# Nanobody design against a Fluviicola DUF1573 protein

The target is a DUF1573 domain-containing protein from unclassified Fluviicola, possibly a single domain of it: MRENAARIKEEETREREASKNVTTLKFDKEVHDFGEIATGSENKCVFRVTNTGKFPLTIVDVGASCGCTTPKKPEKPIPPGKSDVIEVGFKPNGPGPSEKTVTIQANTEPRVSTVKVKAMVK

The starting nanobody, numbered sequentially rather than by an antibody scheme: QVQLQESGGGLVQPGGSLRLSCAASGRTFGTRLDGWFRQAPGKGREFVASIKVRTGIIDYTDSVKGRFTISRDNAKNTMYLQMNNLKPEDTATYYCARLSRVSPDEPGRFQTHWGQGTQVTVSS

Predicted complex (target, then binder):
């Protein structure tokens, strides 16, 4: 627990430093539609994020609205004009329409962005 | 697991004020950020305001700056959104959200918890 607390504090310090240089971003899409998929199937998509500003873009945190949705962020800052991907896995637990939100925090204005995955689960 | 419950919505005239509350209950493993989002009919869910729990950094979407104030009462595990000078375009369902760590042993993994929403209607 002491090591995890130190890591958390280090992350917060890094976040504070990154926010001193604010940039802008653009996603290639804001919604990914998997279409019709089976319950329990393993699905994956990417959201391409481009740094449209003048400072390095740091994706600080990504989170999802359920455990069935597993976002993975880039580890390194994205240089101005360059792109990277946020990978999103989705394994639906039951049939019916499904829509899940992925929350992205970065050194941008505003600092919080969202993208979505959706599907009709059979 | 965390449960969030919004309250304080209602019908108000333009220029009026409302104070939204978001009470959190259940286990939280390292909350990073509390925030408010809103969704008007036929539109996507949009960011309104957020507060970073440990640093106190606050962010607002441009259309609410100077009118809305986010705050937290840590003793009550409750977040607030004071909404002043309300306009018809503020009409929406308002959701509170909490970005928290999945577990104490996985400090790099996060999840977003959402409330059920509270309706705010600004109408003459």
């Amino acid at each position: 627990m002491r090591e995890n607390a130190a890591r958390i504090k280090e992350e917060e310090t890094r976040e504070r430093e990154a926010s001193k240089n604010v940039t802008t971003l653009k996603f290639d899409k804001e919604v990914h539609d998997f279409g019709e998929i089976a319950t329990g199937s393993e699905n994956k998509c990417v959201f391409r994020v481009t740094n449209t500003g003048k400072f390095p873009l740091t994706i600080v945190d990504v989170g999802a609205s359920c455990g069935c949705t597993t976002p993975k962020k880039p580890e390194k800052p994205i240089p101005p004009g360059k792109s990277d991907v946020i990978e999103v896995g989705f394994k639906p637990n039951g049939p019916g329409p499904s829509e899940k939100t992925v929350t992205i925090q970065a050194n941008t204005e505003p600092r919080v962005s969202t993208v979505k995955v959706k599907a009709m689960v059979k | 697991q965390v449960q969030l419950q919004e309250s304080g919505g209602g019908l108000v005239q333009p220029g009026g004020s409302l104070r939204l509350s978001c009470a959190a209950s259940g286990r939280t493993f390292g909350t990073r950020l509390d925030g408010w989002f809103r969704q008007a009919p036929g539109k996507g869910r949009e960011f309104v305001a957020s507060i970073k729990v440990r640093t106190g950094i606050i962010d607002y979407t441009d259309s609410v700056k100077g009118r809305f104030t986010i705050s937290r009462d840590n003793a009550k595990n409750t977040m607030y959104l004071q909404m002043n000078n309300l306009k018809p375009e503020d009409t929406a369902t308002y959701y509170c959200a909490r970005l928290s760590r999945v577990s104490p042993d996985e400090p790099g993994r996060f999840q977003t918890h959402w409330g059920q929403g509270t309706q705010v209607t600004v109408s003459s």

Binding has not been measured; every structure and outcome here is a computed prediction.

1. True or false: changing the binder's glutamine 111 to isoleucine and threonine 112 to leucine would favor binding. False; predicted binding worsens. These changes replace polar CDR3 side chains with hydrophobic ones. Neither this design nor the starting one docks reliably, so contacts cannot explain the difference. The start remains the working design.

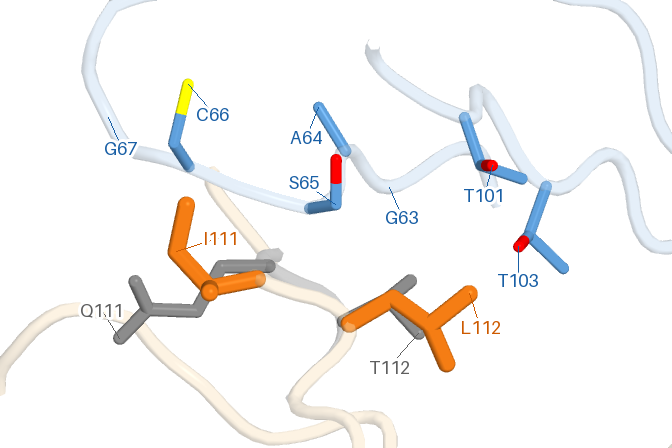
Binder positions 111 and 112 changed to isoleucine and leucine near target Gly63 to Gly67 and Thr103, with old side chains gray, new ones orange and target residues blue. Dashes in these pictures mark polar contacts in a single prediction; only those that persist from model to model count as bonds in the text.

2. Could changing phenylalanine 110 to arginine cost the binder some grip? Yes, the predicted grip loosens. An aromatic ring in CDR3 gives way to a flexible, positive side chain, but placement on the target stays too uncertain to supply a reason. The change is dropped.

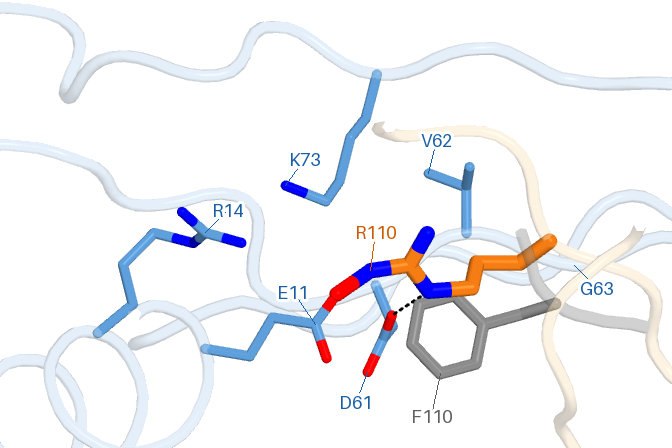
Binder phenylalanine 110 to arginine, with target Glu11, Asp61, Val62 and Gly63.

3. Should I expect leucine 99 to methionine plus phenylalanine 110 to leucine, both in CDR3, to leave binding intact or change it? Change it for the better, the prediction says. A dependable binding position now emerges. The binder's Met99 rests against target Asp61 and Thr103, while its Leu110 lies against target Asp61 and Val62 and forms a backbone-to-backbone hydrogen bond with target Ala64. Flexible, nonpolar side chains may fit these strands well, though the credit cannot be divided. Both changes enter the working design.

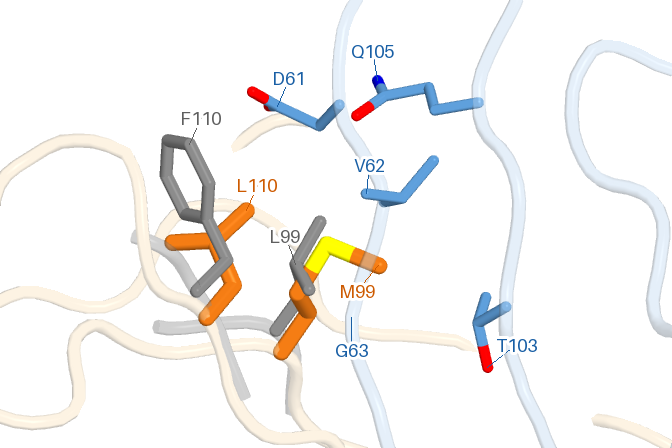
Binder leucine 99 to methionine and phenylalanine 110 to leucine, with target Asp61, Val62, Gly63, Thr103 and Gln105.

4. Is leucine 33 to lysine with aspartate 105 to asparagine affinity-enhancing, affinity-reducing or neutral? Strongly affinity-reducing, as modelled. The binder's Leu33, in CDR1, sat against target Gln105, and its Asp105, in CDR3, only grazed target Met1. The new design has no settled position. Putting a charge at a packing site is a plausible cause, but the changes are not tested separately. Neither is kept.

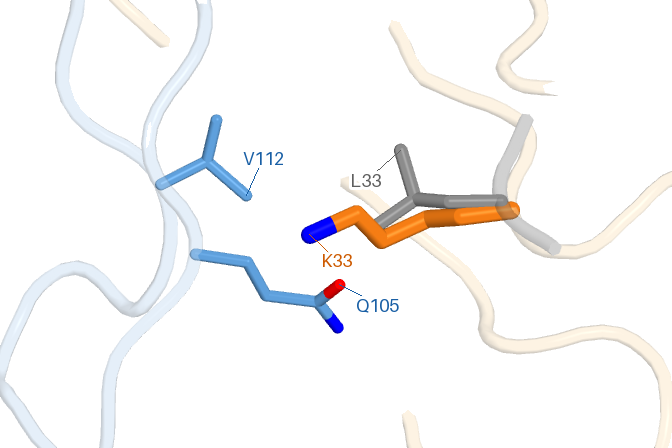
Binder leucine 33 to lysine, overlaid on the earlier design's pose, with target Gln105 and Val112.

5. What is leucine 110 to glutamine likely to do to binding? Diminish it greatly, by prediction. The binder's Leu110 lay against target Asp61 and Val62, with its backbone bonded to target Ala64; with glutamine, docking becomes unreliable. The side chains are broadly similar in size, which suggests that nonpolar character matters here. Leu110 stays.

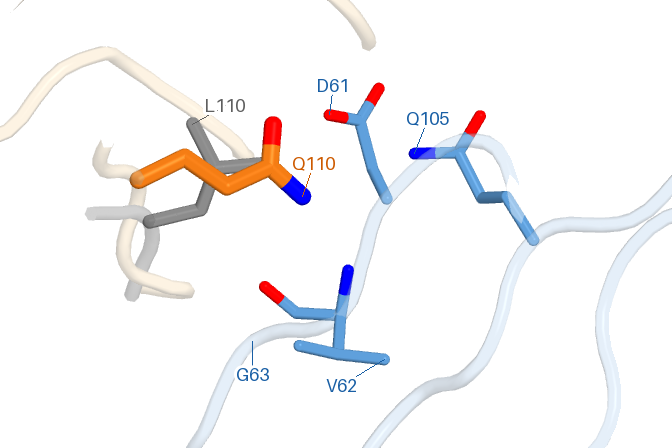
Binder leucine 110 to glutamine, with target Asp61, Val62, Gly63 and Gln105.

6. Would changing aspartate 59 to histidine and threonine 112 to arginine make binding weaker or stronger? Much weaker, the model predicts. In CDR2, the binder's Asp59 formed a salt bridge with target Arg111 but sat near the like-charged target Glu109. Its Thr112 touched and hydrogen-bonded to target Thr103 and paired backbones with target Ala64. No clear binding position survives. Arginine may be too long for threonine's place, though histidine could also contribute. Both are discarded.

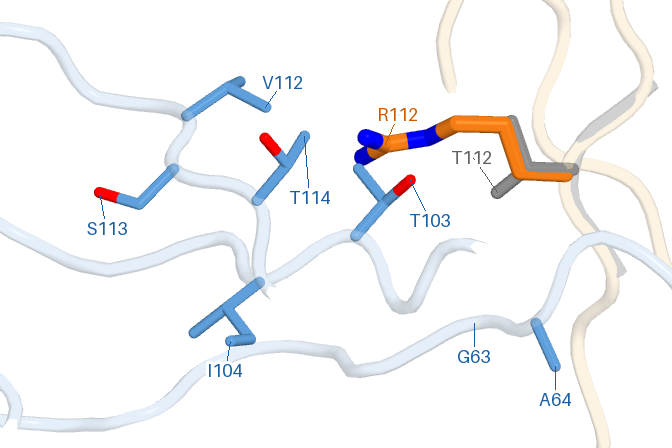
Binder threonine 112 to arginine, overlaid on the earlier design's pose, with target Gly63, Ala64, Thr103 and Thr114.

7. True or false: methionine 99 to valine would favor binding. False; it is predicted to disfavor binding strongly. The binder's Met99 reached target Asp61 and Thr103, whereas the valine design cannot be placed with certainty. Valine is also hydrophobic, but its short, branched side chain probably cannot span the same gap. Met99 remains.

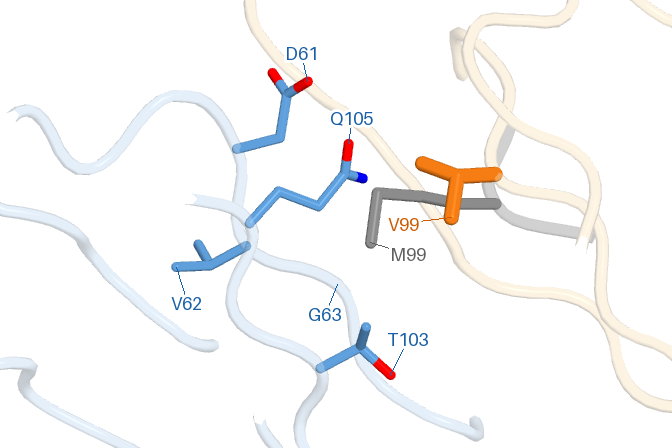
Binder methionine 99 to valine, with target Asp61, Val62, Thr103 and Gln105.

8. Could leucine 110 to tyrosine cost the binder some grip? Yes, the computed grip loosens sharply. The docking that held the binder's Leu110 against target Asp61 and Val62 is no longer dependable. A rigid ring may be too bulky here, consistent with the uncertain placement of the phenylalanine-bearing start. Leucine is retained.

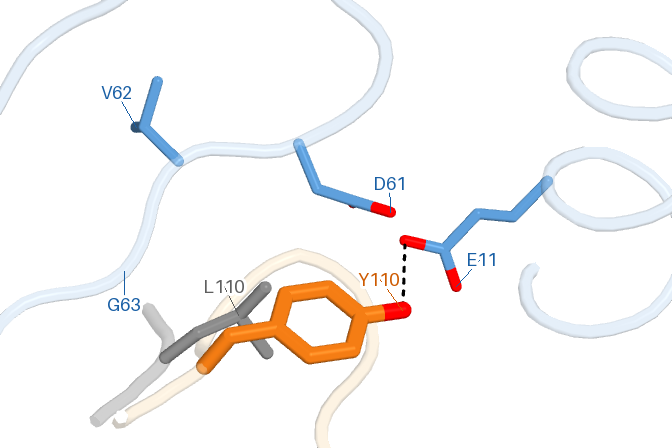
Binder leucine 110 to tyrosine, with target Glu11, Asp61, Val62 and Gly63.

9. Should I expect arginine 54 to tyrosine plus arginine 101 to lysine to leave binding intact or change it? Leave it about intact, in the prediction. In CDR2, the binder's Arg54 touched target Ile8 and formed a salt bridge with target Glu12; tyrosine lies along target Ile8, Glu11 and Glu12 and hydrogen-bonds to target Glu3. In CDR3, Lys101 trades arginine's salt bridge with target Glu11 for one with Glu3, but approaches the positive target Arg7. The binder's Thr55 gains a hydrogen bond to target Glu15 as its Arg32 loses a salt bridge there. Gains and losses seem to cancel, and the working design stands.

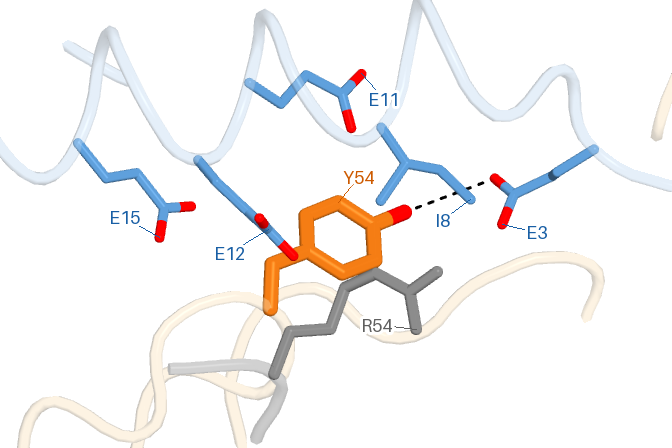
Binder arginine 54 to tyrosine, with target Glu3, Ile8, Glu11, Glu12 and Glu15.

10. How would you categorise serine 50 to valine with threonine 112 to tyrosine: affinity-enhancing, affinity-reducing or neutral? Affinity-reducing, by a large predicted margin. The binder's Ser50, in CDR2, merely brushed target Val112, while its Thr112 hydrogen-bonded to target Ala64 and Thr103. Placement now becomes uncertain. As with arginine, extra bulk at binder position 112 is suspect, but again a second change clouds the cause. Neither carries forward.

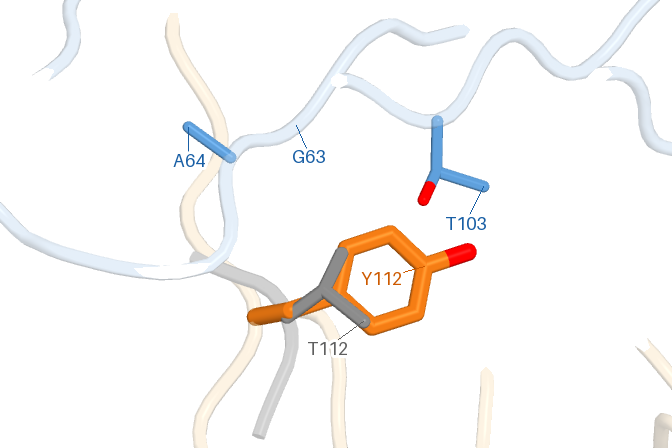
Binder threonine 112 to tyrosine, with target Gly63, Ala64 and Thr103.

11. What is leucine 110 to aspartate likely to do to binding? Sharply diminish it, according to the model. Reliable docking is lost. Aspartate removes the nonpolar surface that met target Val62 and would put a negative charge beside target Asp61, both plausible penalties. The working design keeps Leu110.

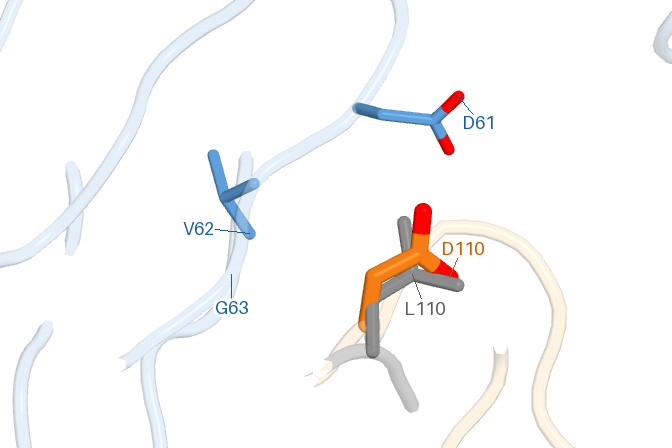
Binder leucine 110 to aspartate, with target Asp61, Val62 and Gly63.

12. Would changing aspartate 59 to valine make binding weaker or stronger? Much stronger, by prediction. The binder's Val59 still rests against target Arg111, giving up the salt bridge but ending this position's charge conflict with target Glu109. The binder's Lys52 gains a salt bridge to target Asp61 and a hydrogen bond to target Gln105, while its Arg32 and Arg54 lose salt bridges to target Glu15 and Glu12, respectively. Compact, uncharged packing apparently serves better here than an ion pair with a repulsive neighbor. Val59 joins the working design.

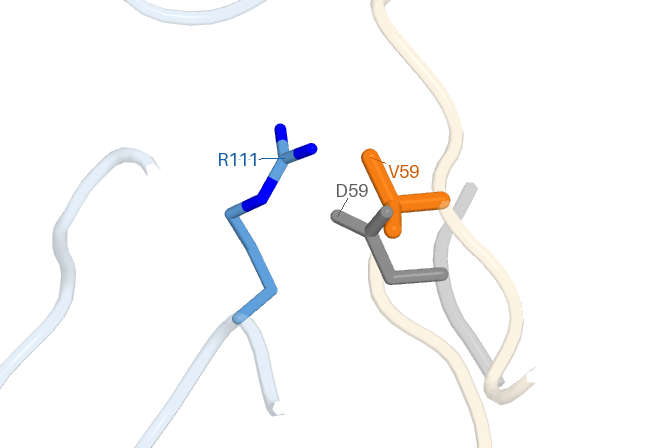
Binder aspartate 59 to valine, with target Arg111.

13. True or false: serine 50 to glycine with leucine 110 to arginine would favor binding. False; predicted binding falls steeply. The binder's Ser50 only skimmed target Arg111, whereas its Leu110 lay against target Asp61 and Val62. The model now finds no trustworthy placement. Although arginine could in principle pair with target Asp61, earlier designs suggest that losing leucine is the likelier problem; glycine's share is unknown. Both are dropped.

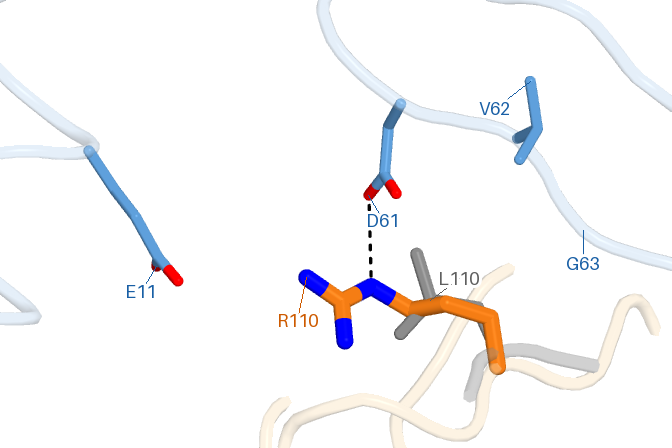
Binder leucine 110 to arginine, with target Glu11, Asp61, Val62 and Gly63.

14. Could lysine 52 to glycine and arginine 54 to histidine, both in CDR2, cost the binder some grip? No, the predicted grip tightens. The binder's Lys52 formed salt bridges with target Glu15 and Asp61 and a hydrogen bond with target Gln105; glycine just grazes Glu15. His54 leans on target Glu12, replacing arginine's contact with target Ile8 and salt bridge with target Glu11. The binder's Thr112 regains its hydrogen bond to target Thr103. Smaller side chains may let the loop settle better, but the contacts do not readily explain the gain. Both changes enter the working design.

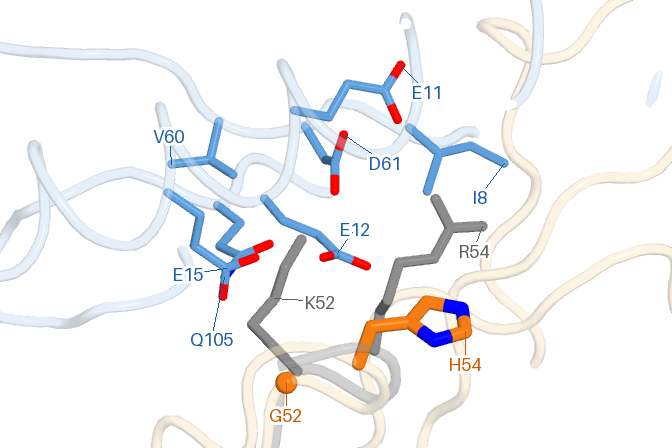
Binder lysine 52 to glycine and arginine 54 to histidine, with target Ile8, Glu11, Glu12, Glu15, Asp61 and Gln105.

15. Should I expect arginine 109 to glutamate plus glutamine 111 to threonine to leave binding intact or change it? Change it for the worse, as computed. In CDR3, the binder's Arg109 hydrogen-bonded to the backbone of target Gly67, and its Gln111 to that of target Ser65, while lying against Ser65 and Cys66. Glutamate only brushes target Thr70, and threonine makes glancing contact with target Ala64 to Cys66. The binder's Arg32 regains its salt bridge with target Glu15, but this loop seems to need longer hydrogen-bond donors. Neither change is kept.

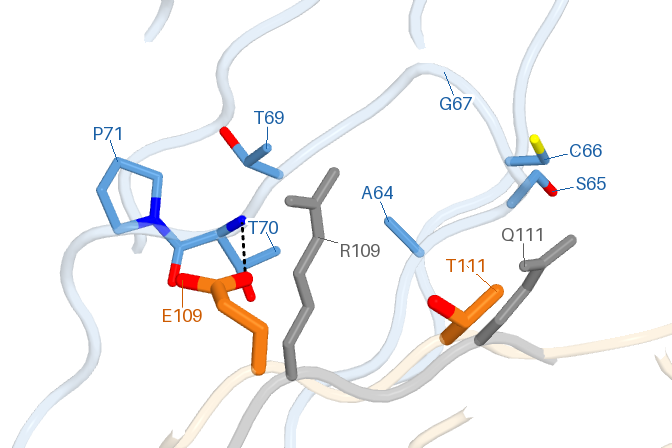
Binder arginine 109 to glutamate and glutamine 111 to threonine, with target Ala64 to Gly67 and Thr70.

16. Is isoleucine 57 to tyrosine affinity-enhancing, affinity-reducing or neutral? Affinity-reducing, the model indicates. The binder's Ile57, in CDR2, nestled against Glu15, Arg16 and Ser19 on the target's helix. Tyrosine keeps Ser19 and reaches target Arg111, but loses Glu15 and Arg16. The compact branched side chain probably fits the helix better, and it stays.

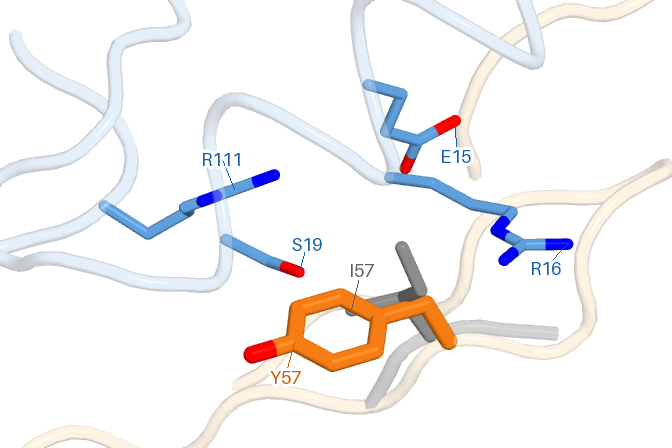
Binder isoleucine 57 to tyrosine, with target Glu15, Arg16, Ser19 and Arg111.

17. What are methionine 99 to phenylalanine and threonine 112 to valine likely to do to binding? Diminish it, by prediction. The binder's Met99 touched target Asp61, Val62 and Thr103; phenylalanine keeps only Thr103. The binder's new Val112 preserves the backbone bond to target Ala64 and touches target Gly63, but lacks the hydroxyl to bond with target Thr103. The binder shifts, gaining hydrogen bonds to target Thr114 and Glu109 but losing contacts with target Gln105, Arg16 and Gly67. Either the rigid ring or the missing hydroxyl could be responsible, and both changes are discarded.

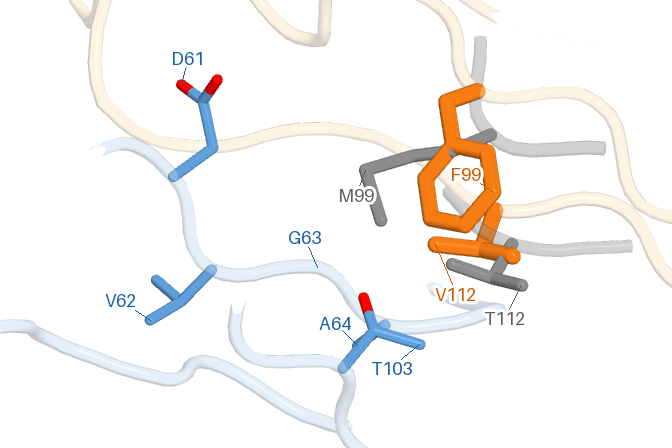
Binder methionine 99 to phenylalanine and threonine 112 to valine, with target Asp61 to Ala64 and Thr103.

18. Would changing arginine 101 to asparagine make binding weaker or stronger? Far weaker, the model predicts. The binder's Arg101 formed a salt bridge with target Glu11, whereas the short, neutral asparagine only skims target Arg7. The binder's Arg32 also ends up near that like-charged Arg7, and its Gln111 loses hold of target Ser65. Since the design with lysine held level, a long, positive side chain seems to be what matters. Arg101 stays.

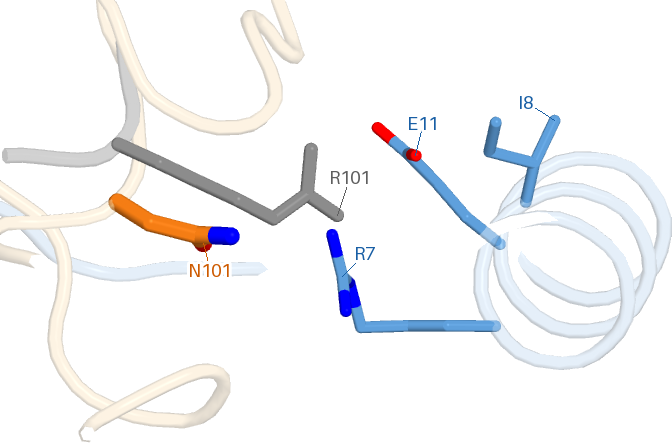
Binder arginine 101 to asparagine, with target Arg7, Ile8 and Glu11.

The best design overall is design 14, which carries Gly52, His54, Val59, Met99 and Leu110 and has a confidently modelled interface, with predicted binding far better than the start: QVQLQESGGGLVQPGGSLRLSCAASGRTFGTRLDGWFRQAPGKGREFVASIGVHTGIIVYTDSVKGRFTISRDNAKNTMYLQMNNLKPEDTATYYCARMSRVSPDEPGRLQTHWGQGTQVTVSS

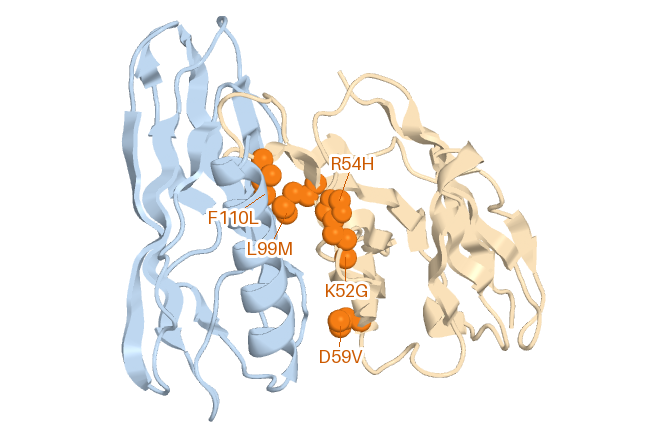
The final complex, with the target pale blue, the binder pale orange and side chains that differ from the start as orange spheres.

The predictions favor a binder whose CDR3 fits closely against the target's strands. That means flexible methionine at binder position 99 and leucine at 110, against target Asp61 and Val62, with small, hydroxyl-bearing Thr112 bonding to target Ala64 and Thr103. Long hydrogen-bond donors at binder positions 109 and 111 reach the backbone of the target's Ser65 to Gly67 loop.

Along the target's helix, they favor a long, positive side chain at binder position 101 near Glu11, which the binder's Arg32 also engages. CDR2 does best with compact residues: Ile57 on the helix, uncharged Val59 against target Arg111, and Gly52 together with His54. The binder's Leu33 meets target Gln105, and its framework Phe37 and Phe47, never varied, cover target Val112.

The predictions argue against polar, charged or aromatic residues at binder position 110, a shortened side chain at 99, aspartate at 59, tyrosine at 57 and a short, neutral residue at 101. Bulk at 112, a ring at 99 and charge at 33 also look unfavorable, though each appears only alongside another change. Salt bridges alone are a poor guide, since predicted binding can improve as they are given up.